The target here is an ABC transporter substrate-binding protein from Bacillota; the sequence below may be only one domain of it. Proteins of this family typically capture a solute and deliver it to a membrane transporter.

Target sequence: MKVKLQEVLEALDGAGVDMEYYYDTKNEEILMIFDGMVNGETDPELIEDIEEGFIEDYIPLPRQYDMNEYRMMEEFIYDLPAGRAQDALDAAIRGKGAFRRFKDRLYDFDLQEKWYKYRDDCYEQIARDWCERFGIEIEE

The binder is an antibody Fv, a VH paired with a VL. Residues are numbered sequentially along each chain, not by an antibody scheme. H: marks the heavy chain and L: the light chain; anything called "target" belongs to the other protein.

Starting design: VH: QVKLQQSGAEFVKAGASVKLSCKTSGYSYTSLFTHWVKQSPGQGLEWIGEIVKYNRLANYNQKFKGKATLTVDKSSSTAYMHLNSLTSEDSAVYYCTSVGLLYASWGQGTTVTVSS VL: DIELTQSPLSLPVSLGDQASISCTSSQSLVRSVGFTYLHWYLQKPGQSPKLLIYTVKYRDSGVPDRFSGSGSGTDFTLKISRVEAADLGIYFCSQYIKGTLTFGGGTKLEIK

The site is mostly helical, with a short strand and some loops alongside. It mixes greasy and charged surface. Target Pro60, Pro62, Met67, Ile126 and Phe134 offer hydrophobic contact, while Asp66, Glu75, Asp129 and Glu132 make much of the rest acidic. Arg71 and Arg133 are basic spots among them. In the starting design, the heavy chain covers the Pro60/Phe134 side and the light chain lies along the helices carrying Arg71, Glu75, Gln125 and Asp129.

All of the structures and binding effects below come out of a prediction model; none was measured at the bench. Each design is compared with the template, meaning the best design so far.

## Design 1: H:F33M

With H:F33M in place, predicted binding falls, and by a lot. H:Phe33 sits in CDR-H1, where its ring lies against target Arg133 and Phe134 on a helix. With Met there, the model no longer settles on a reliable placement for the binder, so there are no new contacts to read. Met is also hydrophobic, so the likely loss is the flat aromatic face, which suits both an arginine and another ring. The template keeps Phe33.

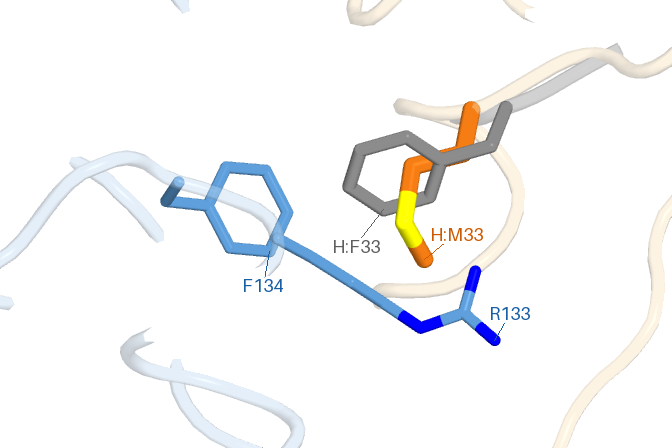
Close-up of H:F33M near target Arg133 and Phe134, with the old side chain in gray, the new one in orange and the target's residues in blue. Only one of the repeated predictions is pictured each time, with dashes for its possible hydrogen bonds; the text goes by what most predictions agree on, which may be fewer bonds.

## Design 2: H:V99D

Against the template, H:V99D likely loses on binding, by a wide margin. H:Val99 is in CDR-H3, and its contact with target Arg133 is a hydrogen bond from its own backbone, not its side chain. An Asp beside an arginine looks attractive on paper, but the model finds no dependable pose for this variant. One plausible reading is that a charged side chain is poorly tolerated in place of a small hydrophobic one here. Val99 stays.

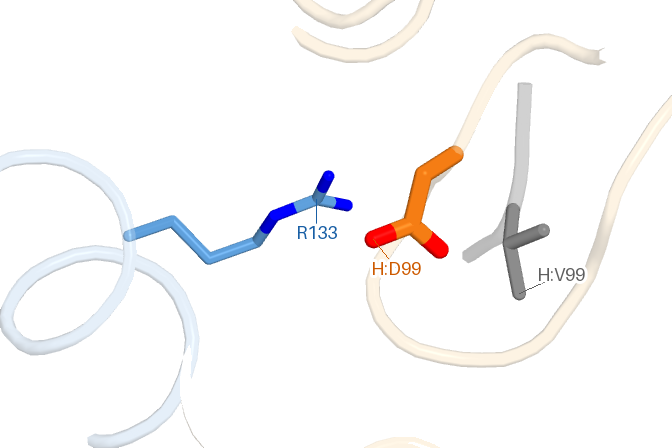
Close-up of H:V99D, with the variant laid onto the earlier design's pose, near target Arg133.

## Design 3: L:Y96F

The L:Y96F variant — a keeper; it is predicted to bind the target better. L:Tyr96, in CDR-L3, rests against target Arg133 in the template. The substitution removes only a hydroxyl, yet Phe96 has no lasting contact with the target. Two hydrogen bonds elsewhere also disappear: H:Tyr29 to Asp129, and the backbone of H:Val99 to Arg133. The contacts therefore don't explain the gain; at most, they suggest that the Tyr96 hydroxyl isn't needed. L:Phe96 is carried forward in the template.

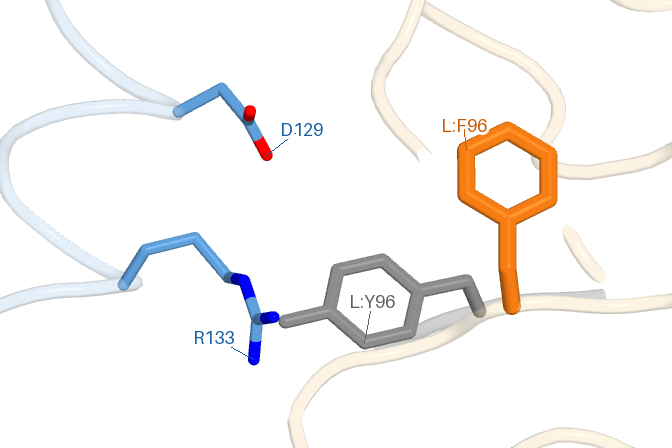
Close-up of L:Y96F near target Asp129 and Arg133.

## Design 4: H:L102F

With H:L102F in place, predicted binding rises. H:Leu102 sits in CDR-H3 and touches target Met67 and Ile126. Phe102 keeps Met67, gives up Ile126, and reaches Asp66 and Asn68 instead. On the light chain, L:Arg31 gains a salt bridge with Asp129, L:Tyr54 a hydrogen bond to Arg71, and the backbone of L:Phe35 one to Gln125. H:Leu101 loses its contact with Asp129. The larger aromatic side chain probably covers this part of the helix better than Leu does. H:Phe102 joins the template.

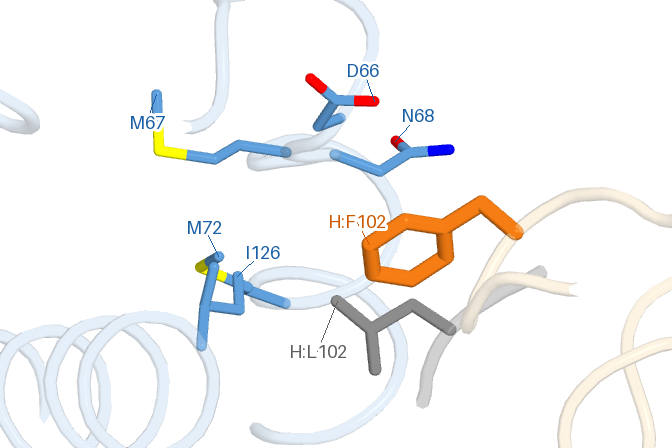
Close-up of H:L102F near target Asp66, Met67, Asn68, Met72 and Ile126.

## Design 5: H:Y29F

Against the template, H:Y29F likely loses on binding, and heavily. H:Tyr29, in CDR-H1, nestles among target Pro62, Asp66, Trp130 and Phe134. Phe29 keeps the first three and loses Phe134. That is a small change for so large a predicted drop. The substitution takes away just the hydroxyl, so this polar group probably matters beside the acidic Asp66, although the template shows no hydrogen bond from it. Tyr29 stays.

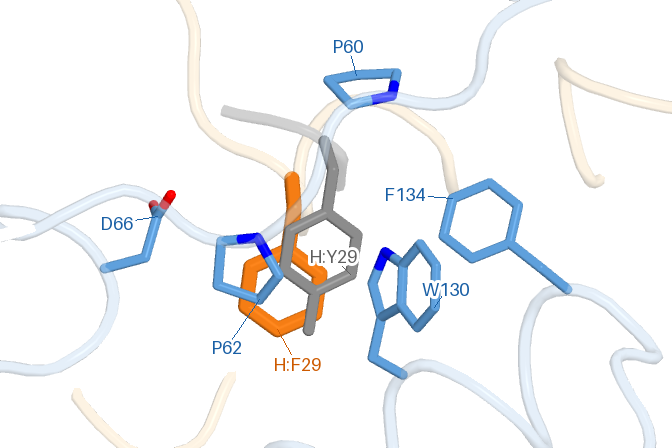
Close-up of H:Y29F near target Pro60, Pro62, Asp66, Trp130 and Phe134.

## Design 6: H:N55A

The H:N55A variant — drop it; it is predicted to bind the target worse. H:Asn55 is in CDR-H2 and has no lasting target contact, before or after the substitution. The changes are all at its neighbors. H:Tyr29 gains a backbone hydrogen bond to Asp66 and L:Lys98 a salt bridge with Glu132, while H:Tyr29 loses Phe134 and H:Phe102 loses Met67. Any effect of Asn55 is thus probably indirect, and the contacts don't settle how it works. Asn55 stays.

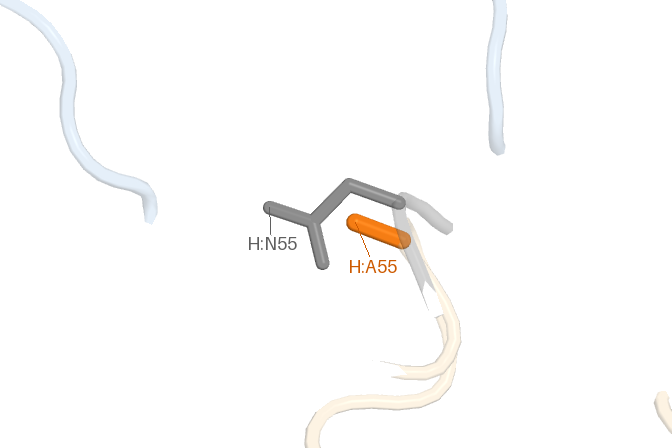
Close-up of H:N55A, where no target residue is close enough to be drawn.

## Design 7: H:S28R, H:Y29S and L:R31V

With H:S28R, H:Y29S and L:R31V in place together, predicted binding falls sharply. In the template, H:Ser28 hydrogen-bonds to target Asp66, H:Tyr29 fills the Pro62/Trp130/Phe134 area, and L:Arg31 in CDR-L1 forms salt bridges with Asp129 and Glu132. The model gives no trustworthy pose for the triple variant. It swaps an aromatic for a small polar residue and removes a positive charge facing two acids, either of which could plausibly hurt. The design can't say how the blame divides. All three substitutions are discarded.

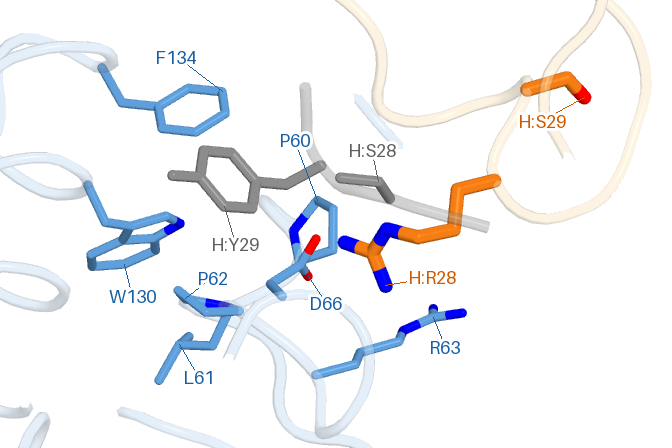
Close-up of H:S28R and H:Y29S, with the variant laid onto the earlier design's pose, near target Pro60, Leu61, Pro62, Arg63, Asp66, Trp130 and Phe134.

## Design 8: L:F35G

Against the template, L:F35G likely loses on binding, again by a wide margin. L:Phe35 sits in CDR-L1, with its ring against target Arg71 and Met72 and its backbone hydrogen-bonded to Gln125. Gly has no side chain to replace that ring, and the predicted pose becomes unreliable. The lost aromatic surface is the likeliest cause, perhaps helped by glycine's extra flexibility. Phe35 stays.

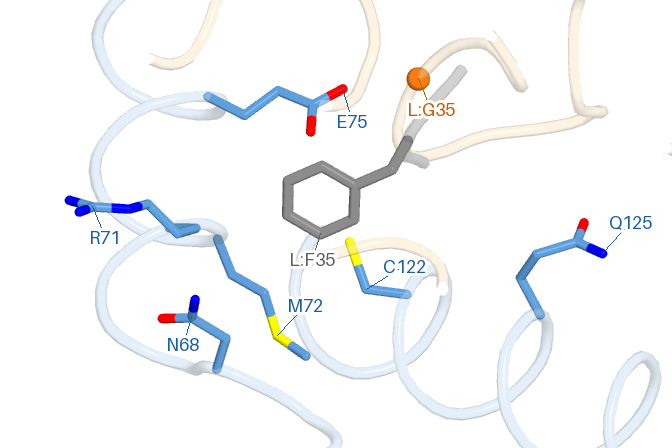
Close-up of L:F35G near target Asn68, Arg71, Met72, Glu75, Cys122 and Gln125.

## Design 9: H:Y103L

The H:Y103L variant — drop it; it is predicted to bind the target worse. H:Tyr103, late in CDR-H3, only grazes target Asp66, and Leu103 does the same. Around it, the backbone of H:Val99 regains its hydrogen bond to Arg133, and H:Leu101 now meets Ile126 and Asp129. In exchange, H:Glu50 loses its salt bridge with Arg133, H:Tyr54 loses Met1 and H:Phe102 loses Asn68. Losing the charge pairing may outweigh the gains, but that is only an inference. Tyr103 stays.

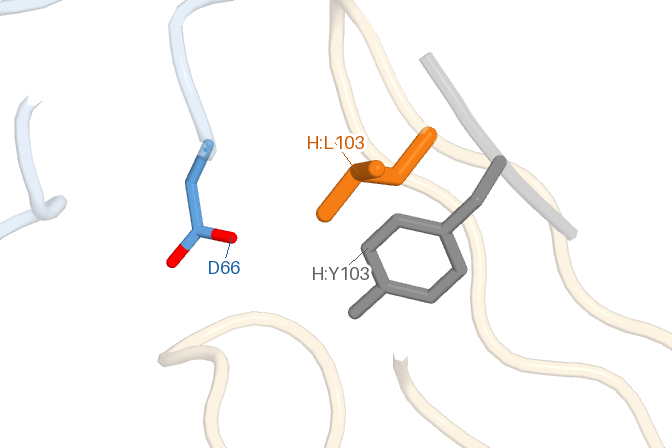
Close-up of H:Y103L near target Asp66.

## Design 10: H:F33K

With H:F33K in place, predicted binding falls by a large amount. This is the CDR-H1 position from design 1, where Phe33 lies against target Arg133 and Phe134. Lys brings a positive charge toward an arginine and has no ring to offer the phenylalanine. The model finds no firm pose for it. Met, which is uncharged, also fails here, so charge repulsion can't be the whole story; the missing aromatic ring fits both results. Phe33 stays.

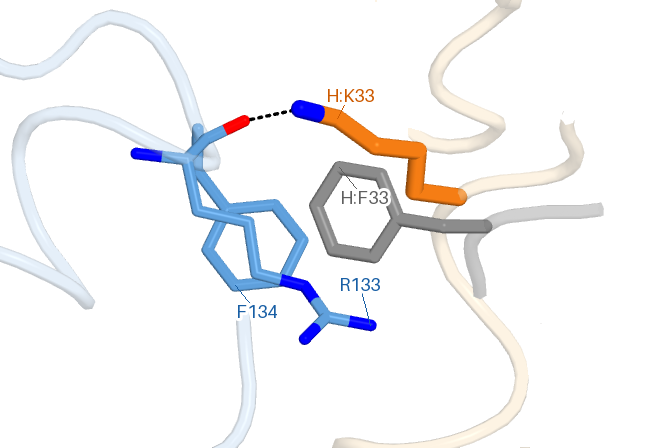
Close-up of H:F33K near target Arg133 and Phe134.

## Design 11: H:L32I

Against the template, H:L32I likely loses on binding, and by a lot. H:Leu32, next door in CDR-H1, touches target Pro60 and Phe134, and Ile32 touches the same two residues. The one listed loss is distant: the backbone hydrogen bond from L:Phe35 to Gln125. Leu and Ile match in size and greasiness and differ in where they branch, so shape may matter. The contacts alone don't account for such a large drop. Leu32 stays for now.

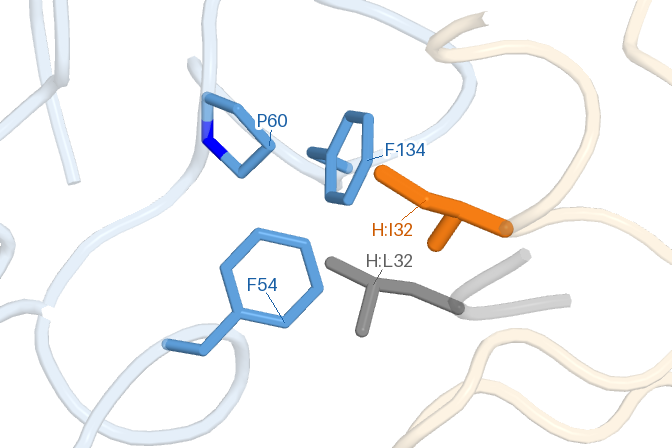
Close-up of H:L32I near target Phe54, Pro60 and Phe134.

## Design 12: H:L32E, L:K57R and L:G99E

The H:L32E, L:K57R and L:G99E variant — a keeper; it is predicted to bind the target better. H:Glu32 still lies against target Pro60 and Phe134, as Leu32 did. In CDR-L2, L:Arg57 keeps the salt bridge that Lys57 made with Glu75 and adds contact with Tyr78. In CDR-L3, L:Glu99 only skims Arg133, much like the Gly before it. H:Tyr29 also picks up Pro60. Arginine's broader side chain is a reasonable match for an acid next to a tyrosine, but the three substitutions arrive together and none can claim the gain. All three enter the template.

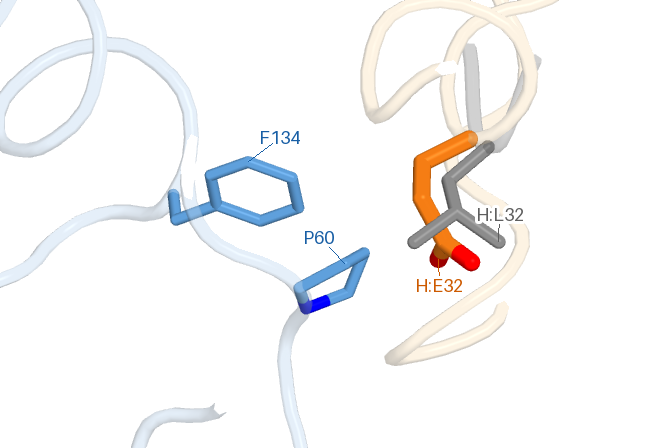
Close-up of H:L32E near target Pro60 and Phe134.

## Design 13: H:F102L

With H:F102L in place, predicted binding falls. This puts back the Leu replaced in design 4, now in the newer template. H:Phe102 touches target Asp66, Met67, Asn68 and Arg71; Leu102 keeps all but Asp66. L:Phe35 shifts too, gaining Gln125 but losing Arg71, Met72 and Glu75. Phe is favored over Leu in both backgrounds, which supports the idea that a larger aromatic suits this spot. Phe102 stays.

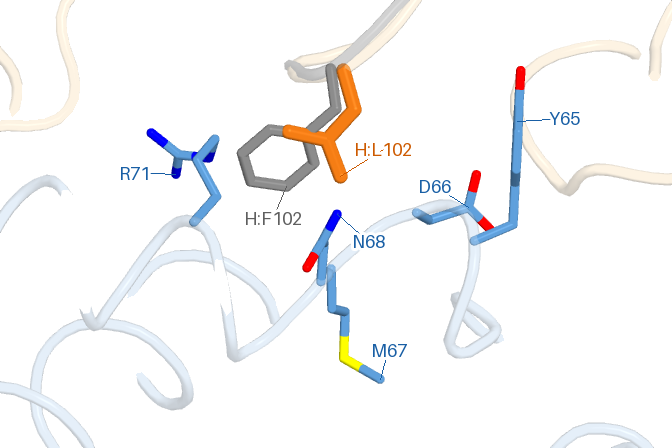
Close-up of H:F102L near target Tyr65, Asp66, Met67, Asn68 and Arg71.

## Design 14: H:E32L, L:S32T and L:R57K

Against the template, H:E32L, L:S32T and L:R57K together likely lose on binding. H:Leu32 touches target Ile55 as well as Pro60 and Phe134, and L:Thr32 in CDR-L1 gains a hydrogen bond to Gln125. L:Lys57 holds the salt bridge with Glu75 but gives up Tyr78. Elsewhere, H:Tyr54 gains Glu56 and L:Phe35 gains Cys122. On balance the contacts grow, so they don't explain the predicted loss. Two of the substitutions reverse design 12, which hints that Glu32, Arg57 or both help, but L:S32T clouds the comparison. The template is unchanged.

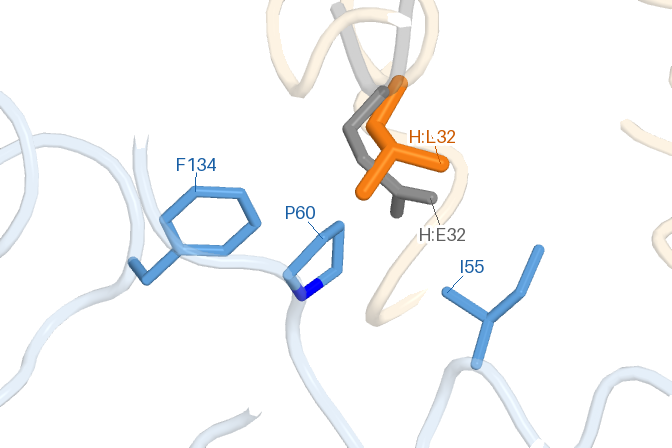
Close-up of H:E32L near target Ile55, Pro60 and Phe134.

## Design 15: H:S28G

The H:S28G variant — no gain, no loss in predicted binding. H:Ser28, in CDR-H1, hydrogen-bonds to target Asp66, while Gly28 merely brushes it. L:Phe35 gains Cys122, Gln125 and Ile126 but loses Glu75 and its backbone hydrogen bond to Gln125, and L:Tyr37 loses Asp129. The Ser28 hydrogen bond therefore seems to add little by itself, or its loss is offset elsewhere. Ser28 stays.

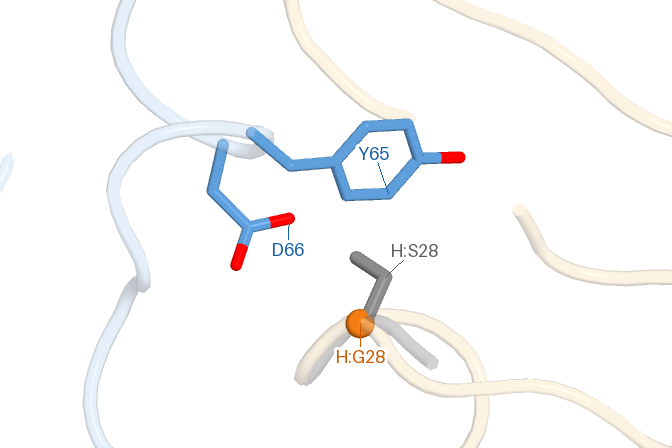
Close-up of H:S28G near target Tyr65 and Asp66.

## The final design

The best design overall is the template that came out of design 12. It carries H:L32E, H:L102F, L:K57R, L:Y96F and L:G99E, and it is predicted to bind far better than the starting design.

Final design: VH: QVKLQQSGAEFVKAGASVKLSCKTSGYSYTSEFTHWVKQSPGQGLEWIGEIVKYNRLANYNQKFKGKATLTVDKSSSTAYMHLNSLTSEDSAVYYCTSVGLFYASWGQGTTVTVSS VL: DIELTQSPLSLPVSLGDQASISCTSSQSLVRSVGFTYLHWYLQKPGQSPKLLIYTVRYRDSGVPDRFSGSGSGTDFTLKISRVEAADLGIYFCSQFIKETLTFGGGTKLEIK

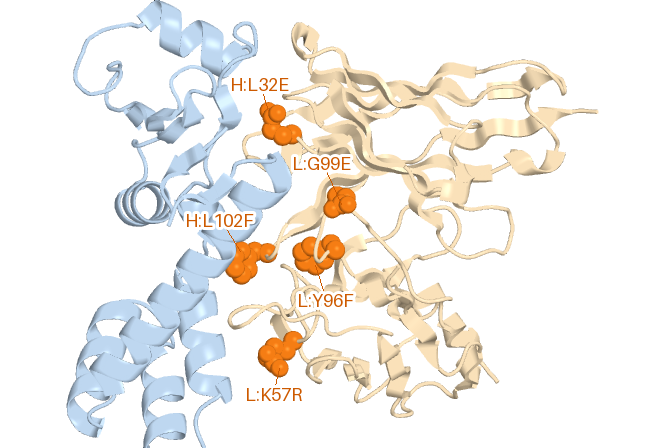
The whole final complex, with the target pale blue, the binder pale orange and the side chains that differ from the start shown as orange spheres.

## What this target wants from a binder

The predictions favor aromatic side chains at a few key positions. H:Phe33 faces target Arg133 and Phe134, and neither Met nor Lys replaces it. H:Tyr29 sits among Pro60, Pro62, Asp66 and Trp130, and even Phe is predicted to be much worse, so the hydroxyl appears to count. H:Phe102 covers Asp66 through Arg71 and beats Leu in both direct comparisons. L:Phe35 lies against Arg71, Met72 and Glu75, where Gly fails.

Around that core, the acidic surface favors positive charge from the light chain. L:Arg31 pairs with Asp129 and Glu132, L:Arg57 with Glu75, and L:Lys98 with Glu132. The case for Arg31 and for Arg over Lys at 57 rests on combined substitutions, so it is suggestive only. On the heavy chain, H:Glu50 pairs with Arg133, which makes it worth preserving.

H:32 is sensitive but harder to read. Ile is predicted to be much worse than Leu, while Glu appears only in a winning combination. At H:99, the predictions disfavor Asp, even beside an arginine. L:96 does better as Phe than as Tyr for reasons the contacts don't show, and H:28 tolerates Gly.

What to avoid, then, is trimming the aromatic core, placing a positive charge against Arg133, or assuming that an opposite charge nearby will always help. Residues with little or no direct contact deserve care too: H:N55A and H:Y103L are both predicted to weaken binding.